Researcher: What is the target, and where does the antibody sit on it?

Modeller: It is structural protein P5 from Porphyromonas. The site spans helices and loops, with many lysines and arginines alongside aromatic side chains. All structures and binding effects here are computed from modelled interfaces, not measured.

Researcher: The target sequence is: MTQPRGLRNNNPLNIRRTQSKWLGEVDSLKGQRDTAFCQFSSLVYGYRAAGKLLQTYQKKYKLYVLSQIIGRWAPPSENNTRAYADRVATQMTQELGEPISVASLLDVCKDKETLCALLVSMHLVENGQFPSALELNAINQAVAMLCRG

The starting antibody Fv is: VH: QVQLQQSGPRLVRPSQTLSLTCAISGDSITNSNFVISWIRQSPSRGLEWLGRTAYFTSFRNDYAVSVKSRITVNPDTSRNQFTLQLNSVTPEDTALYYCARTDIQPHVPPQDLFGYWGQGTLVTVSS VL: QSALTQPASVSGSPGQSITISCTGTSSDIGDYDLINWYQQHPDKAPKVLLYEVSTRPSGVSSRFSGSKSGNTASLTISGLQAEDQADYHCSSDDENGEAVFGGGTKLTVL

Modelled complex:
């Protein structure tokens, strides 16, 4: 069985290529170029780029509501945005041990546990499988990089 | 073709409210793929960013800390324009005021790149 | 006072190369120090000259180039021409996502 595309690319949340390059973004992996989606030299950089973008939604665009965050990340023109947001809310409830709905207000800039839970939950939706132990460790490393004082 | 047309009074007395309009043509202000910022320019402080407004199911304002207590930006979808209000002005608010547009995409690394500018409105605050 | 420091003025003769610096305190939230440069002629709005340190938009001469080392960005203009006489502004985002401009540099072509 082949890995999901995001995992083959070290880009678990499937960030699309643009003219700009993210920290740790590479032109190809193992001689294979994905022309549509970013490829990163490690999973840590892939999760870091995704977390940084989610933080930017909050800082610059004041997107705090889960459904609005997912609506920007996975617009209806390309995705079943409602189903995505519902699945993320369900998984975040499990990760945080408290009720999370699509209407919940999130603080991904100051609350490390919330950012971790969001990245885990979006990983599940994007790749169809829960993060492995190595992938969870990479998420924790990425969040530590984004939240260093 | 996107254009930003500014209007508003050029003289305002101290302690009053400065009010300026930015009308957008060529695109709807409810388009989530761009942001409108207000920027002013004075000899003493150069270019100074005042705030941005984006549309994501509703309008969302983010104001510079330096003016946050005095500034409001109001959209008008029927006229496709934004109105800046700056309260309690002093002569230090004398400046050339611009509105400017930043194009944004969901997965582009974040940046405030001001690709389109209005013509500018010189506002003098004096008695 | 601006968080980005530029020299107030620089000058050069036609055909020479000049460099304008932009120095700031980098915020650690950026895996990009996203430095943009604007050119502003008298009585006109600024226009984008370079973005993301060194990228030229369509229509900007290759005589304009950019680089960054540490927390200092540099705009270099080679083959200086009379029409390059203008004000030059750098900008970046701060740690709160606010856009910040340098104080501006007046370039005089002698």
């Amino acid at each position: 069985m082949t890995q999901p595309r995001g995992l083959r690319n070290n880009n678990p949340l499937n960030i699309r290529r643009t003219q700009s390059k993210w920290l740790g973004e590479v032109d190809s992996l193992k001689g294979q170029r994905d022309t549509a989606f970013c490829q990163f030299s490690s999973l840590v950089y892939g999760y870091r780029a995704a977390g940084k973008l989610l933080q930017t939604y909050q800082k610059k665009y004041k997107l705090y509501v889960l459904s609005q965050i997912i609506g920007r990340w996975a617009p209806p023109s390309e995705n079943n945005t409602r189903a995505y947001a519902d699945r993320v809310a369900t998984q975040m409830t499990q990760e945080l041990g408290e009720p999370i709905s699509v209407a919940s207000l999130l603080d991904v800039c100051k609350d490390k546990e919330t950012l971790c839970a969001l990245l885990v939950s979006m990983h599940l939706v994007e790749n169809g499988q829960f993060p492995s132990a190595l992938e969870l460790n990479a998420i924790n490393q990425a969040v530590a990089m984004l939240c260093r004082g | 073709q996107v254009q930003l047309q500014q209007s508003g009074p050029r003289l305002v007395r101290p302690s009053q409210t400065l009010s300026l309009t930015c009308a957008i043509s060529g695109d709807s202000i409810t388009n989530s793929n761009f942001v409108i910022s207000w920027i002013r320019q004075s000899p003493s402080r150069g270019l100074e960013w005042l705030g941005r407004t984006a549309y994501f199911t509703s309008f969302r304002n983010d104001y510079a800390v330096s003016v946050k207590s005095r500034i409001t930006v109001n959209p008008d979808t029927s006229r496709n324009q934004f109105t800046l209000q700056l309260n309690s002005v002093t002569p230090e608010d004398t400046a050339l005021y611009y509105c400017a547009r930043t194009d944004i995409q969901p997965h582009v690394p974040p940046q405030d790149l001001f690709g389109y500018w209005g013509q500018g409105t010189l506002v003098t605050v004096s008695s | 006072q601006s968080a980005l420091t530029q020299p107030a003025s620089v000058s050069g003769s036609p055909g020479q190369s000049i460099t304008i610096s932009c120095t700031g305190t980098s915020s650690d939230i950026g895996d990009y120090d996203l430095i943009n440069w604007y050119q502003q002629h008298p009585d006109k709005a600024p226009k984008v000259l370079l973005y993301e340190v060194s990228t030229r938009p369509s229509g900007v001469s290759s005589r304009f180039s950019g680089s960054k080392s540490g927390n200092t960005a540099s705009l270099t203009i080679s083959g200086l021409q009379a029409e390059d006489q203008a004000d030059y502004h750098c900008s970046s985002d701060d740690e709160n996502g606010e856009a910040v401009f340098g104080g501006g540099t007046k370039l005089t072509v002698l």

Numbering is sequential along each chain. Binder residues carry VH or VL, and all others are the target's. What does VL D31->A do?

Modeller: Predicted binding is greatly reduced. This CDR-L1 aspartate forms salt bridges with R48 and K52 and rests against L23, whereas alanine only grazes K52. Losing an acid beside two basic residues probably accounts for the drop.

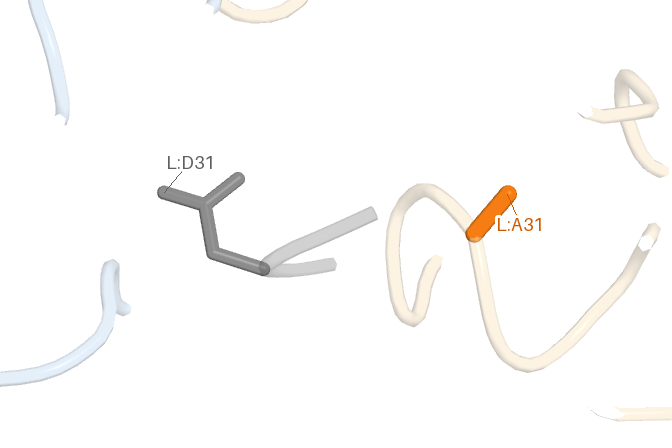
VL D31->A, with the old side chain gray and the new one orange; target residues, blue in other close-ups, are too distant to be drawn. These views use one predicted model apiece and draw its polar contacts as dashes; the text counts only contacts that most of the models share.

Researcher: What about VH F56->W + VL D31->W?

Modeller: The pair underperforms the starting design in silico. In CDR-H2, VH W56 keeps phenylalanine's contacts with L63 and R72 but loses Y61. VL W31 gives up both salt bridges to lie against T56, K59 and K60. Either replacement could be responsible.

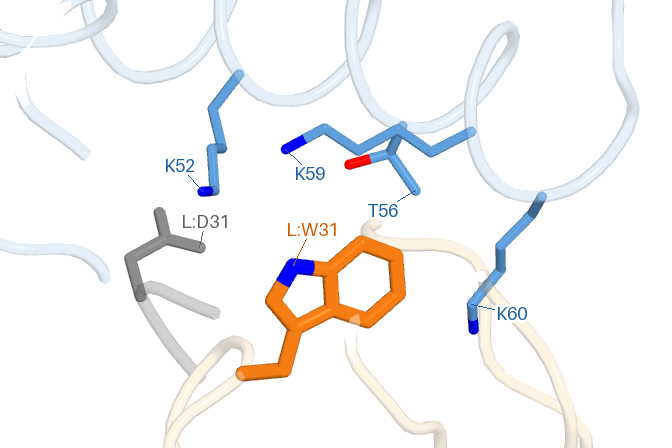
VL D31->W with target K52, T56, K59 and K60.

Researcher: And VH F56->M alone?

Modeller: Predicted affinity is higher, making this the best design so far. Methionine touches Y61, L63 and R72 just as phenylalanine does, so its partners do not explain the gain. A flexible hydrophobic chain may fit among them more easily than a rigid ring.

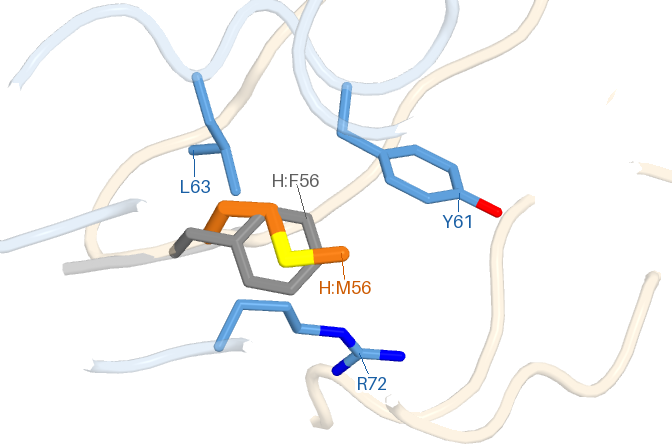
VH F56->M with target Y61, L63 and R72.

Researcher: Keeping VH M56, what happens with VL G97->Y?

Modeller: The predicted effect is negative. The CDR-L3 glycine hardly reaches K60, while tyrosine hydrogen-bonds to T56 and contacts K59 and K60. However, VH P106 loses its backbone hydrogen bond to Y57, so the added bulk may unsettle CDR-H3.

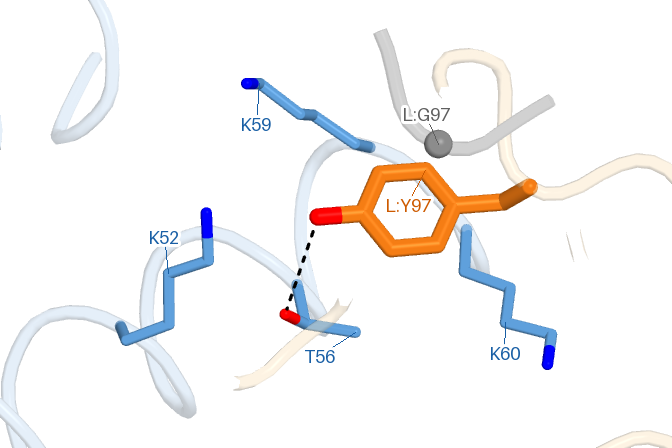
VL G97->Y with target K52, T56, K59 and K60.

Researcher: How does VH R52->W fare?

Modeller: It is predicted to destabilize the complex. The CDR-H2 arginine lies against K60 despite their like charges. Tryptophan instead hydrogen-bonds to the K60 backbone and meets Y61, but VH R60 and VH I104 both lose Y61. The large ring may displace useful neighbours.

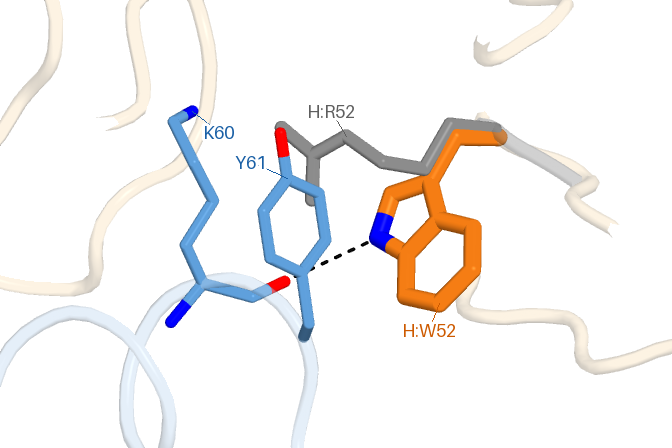
VH R52->W with target K60 and Y61.

Researcher: What comes of VH P106->E + VL G97->R?

Modeller: Predicted affinity is lower. In CDR-H3, proline bonds to Y57 through its backbone and touches R72; glutamate instead sits against P75, near the acidic E78. VL R97 reaches K59 and K60 but approaches the basic K52. Repulsion is plausible at both positions, though their effects cannot be separated.

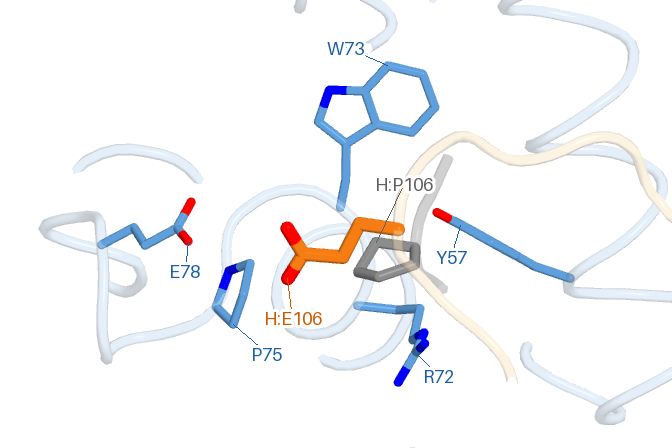
VH P106->E with target Y57, R72, W73, P75 and E78.

Researcher: And VH M56->D?

Modeller: This variant underperforms by a wide margin in silico. Aspartate loses methionine's packing with Y61, L63 and R72, only brushing Q68, and the antibody shifts. A short, charged side chain seems poorly suited to a patch built around an aromatic ring and a leucine.

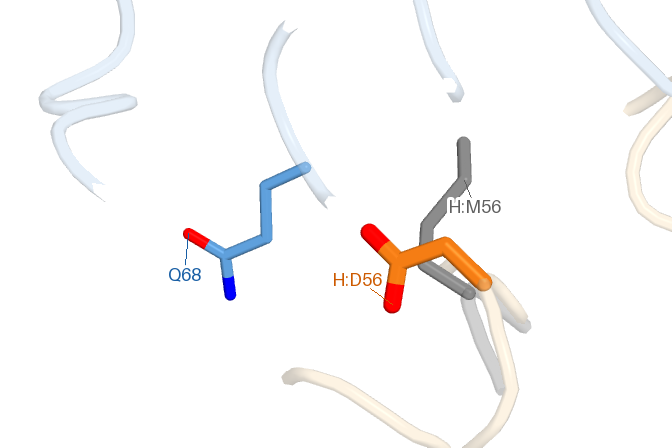
VH M56->D with target Q68.

Researcher: What about VH S32->G + VH D112->T?

Modeller: The predicted effect is strongly negative. Beforehand, the CDR-H1 serine's backbone hydrogen-bonds to R72, and the CDR-H3 aspartate forms a salt bridge with K60. The variant cannot be placed reliably on the target, so its contacts are unknown. The lost charge, a looser CDR-H1, or both might be the cause.

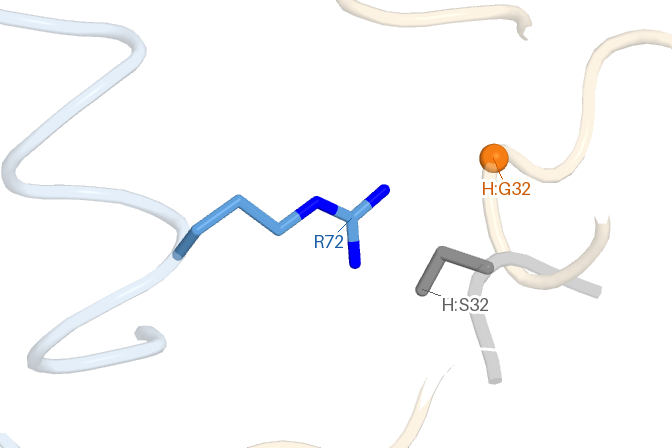
VH S32->G with target R72.

Researcher: What does VH I104->L do?

Modeller: Predicted binding is sharply reduced. This CDR-H3 residue keeps Y61 and adds R72, but further along the loop VH P106 loses Y57 and R72, and VH H107 loses its hydrogen bond to the R16 backbone. The different branching may disturb the loop in its present arrangement.

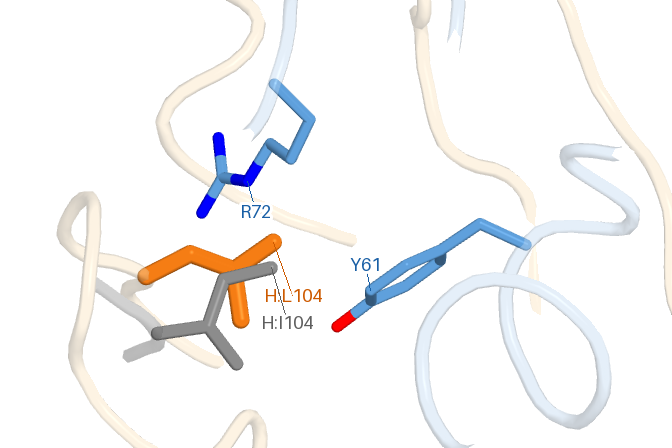
VH I104->L with target Y61 and R72.

Researcher: How about VH H107->R + VL T55->H?

Modeller: Together they are predicted to stabilize the complex, and both join VH M56 in the best design so far. VH H107, in CDR-H3, nestles against I15, L53 and W73 and bonds to the R16 and W73 backbones. Arginine retains links to R16 and W73, adds hydrogen bonds with the L13 backbone and Y57, and forms a salt bridge with E126. Its length and charge appear suited to this pocket.

In CDR-L2, VL H55 touches Q19, where threonine has no lasting contact. The antibody also shifts, and neither replacement can take sole credit.

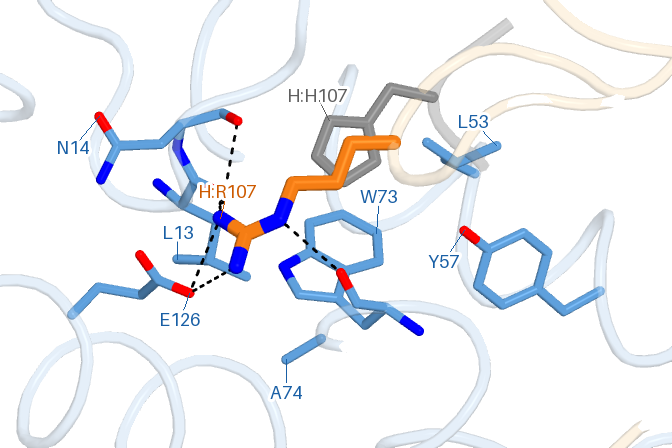
VH H107->R with target L13, N14, L53, Y57, W73 and E126.

Researcher: From there, what about VH R107->G + VL Y32->F?

Modeller: Predicted affinity is much lower. Glycine loses the arginine's whole network, making just a backbone hydrogen bond to W22. In CDR-L1, tyrosine bonds to T18 and lies against S20 and K21, whereas phenylalanine, lacking the hydroxyl, holds no steady contact. The binding orientation changes, and both losses may contribute.

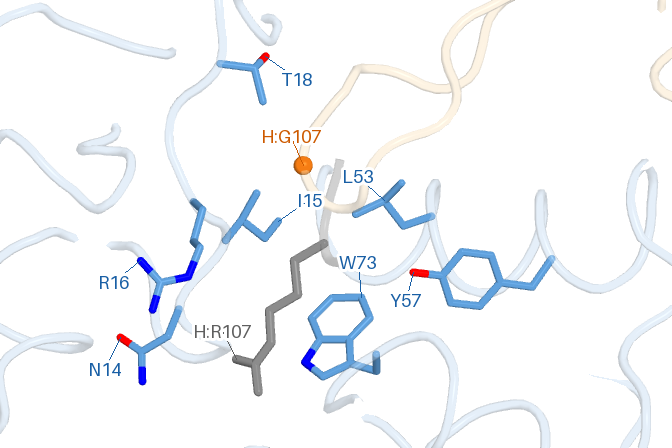
VH R107->G with target N14, I15, R16, T18, L53, Y57 and W73.

Researcher: And VL H55->S?

Modeller: It underperforms the best design so far in silico. Serine trades histidine's packing against Q19 for a hydrogen bond to it, while VH S32, VH R60 and VH I104 each lose a contact. The ring's broader surface may matter more here than a small polar group.

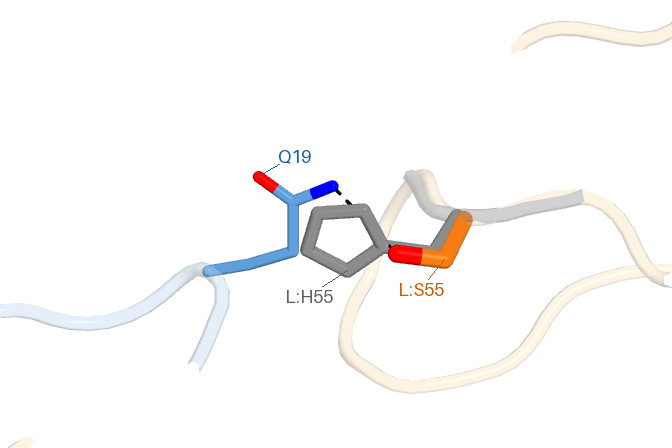
VL H55->S with target Q19.

Researcher: What does VH I104->L do in the current background?

Modeller: Predicted binding is essentially unchanged, and isoleucine stays. Both side chains now touch Y61 and R72. The earlier large penalty is absent with VH R107 and VL H55 present, perhaps because CDR-H3 is anchored differently.

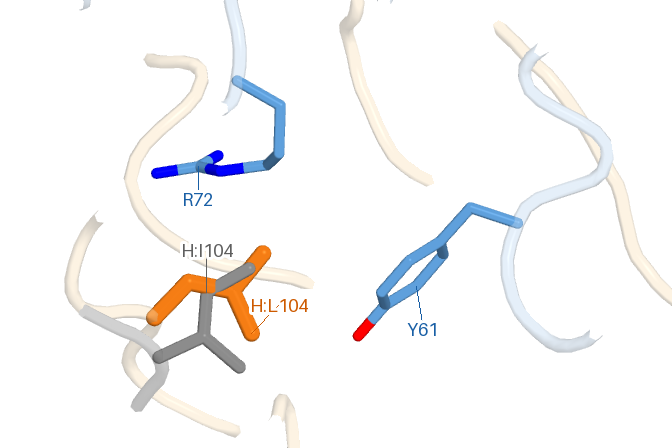
VH I104->L with target Y61 and R72.

Researcher: How does VH Q105->Y + VH P110->R fare?

Modeller: This CDR-H3 pair is predicted to destabilize the complex. Tyrosine gives up glutamine's contact with R16 and scarcely reaches R72. Arginine exchanges proline's packing against T56, K60 and Y61 for a backbone hydrogen bond to K60. Lost packing at either position, or lost proline rigidity, could explain it.

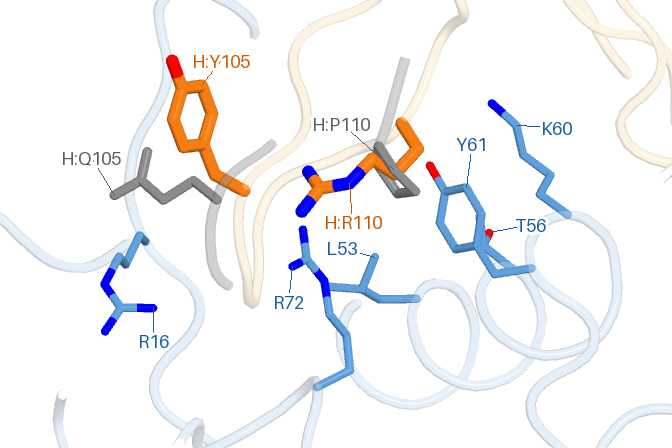
VH Q105->Y + VH P110->R with target R16, L53, T56, K60, Y61 and R72.

Researcher: And VH P109->L?

Modeller: Predicted binding is improved, and the replacement is kept. Proline at this CDR-H3 position touches only W22, while leucine also reaches L53 and T56. It probably fills a largely hydrophobic patch more fully, although VH Q105 and VH V108 lose contact with R16.

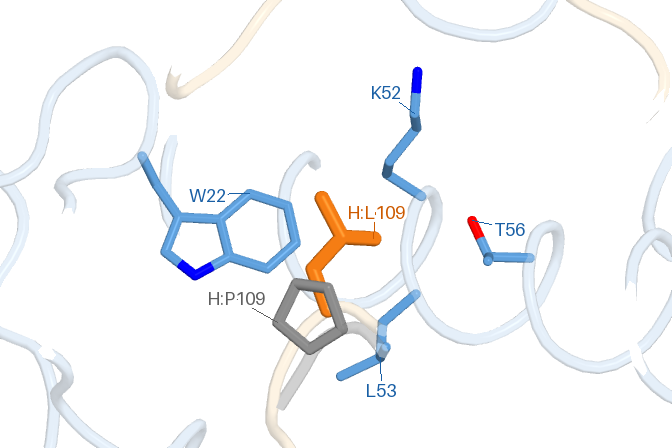
VH P109->L with target W22, K52, L53 and T56.

Researcher: Which design is best overall?

Modeller: The one carrying VH F56->M + VH H107->R + VH P109->L + VL T55->H. It far outperforms the start in silico, and its interface is predicted with confidence.

Its sequence is: VH: QVQLQQSGPRLVRPSQTLSLTCAISGDSITNSNFVISWIRQSPSRGLEWLGRTAYMTSFRNDYAVSVKSRITVNPDTSRNQFTLQLNSVTPEDTALYYCARTDIQPRVLPQDLFGYWGQGTLVTVSS VL: QSALTQPASVSGSPGQSITISCTGTSSDIGDYDLINWYQQHPDKAPKVLLYEVSHRPSGVSSRFSGSKSGNTASLTISGLQAEDQADYHCSSDDENGEAVFGGGTKLTVL

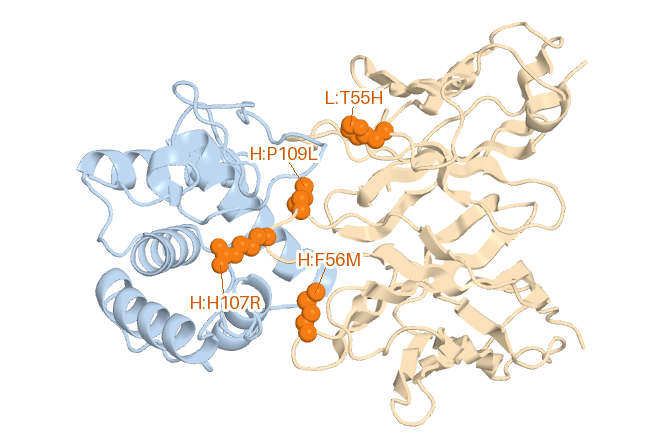
The final complex, with the target pale blue, the binder pale orange and side chains that differ from the start as orange spheres.

Researcher: What does this target want from a binder?

Modeller: The predictions favor acids facing its basic residues: VL D31 at R48, and probably VH D112 and VL D93 at K60, though only the first is tested alone. They favor nonaromatic hydrophobic side chains at two patches: methionine at VH 56 against Y61, L63 and R72, and leucine at VH 109 against W22, L53 and T56. They also favor the combination of arginine at VH 107, reaching E126 and nearby backbone groups, with histidine at VL 55 beside Q19.

They disfavor aspartate at VH 56, tryptophan at VH 52 and tyrosine at VL 97, and, less clearly, new like-charge pairs or the loss of VH P106 or VH P110. Even a conservative replacement at VH 104 depends on its background. In these models, new contacts count only as part of the whole interface, so the safest choices appear to be those that keep CDR-H3 well anchored.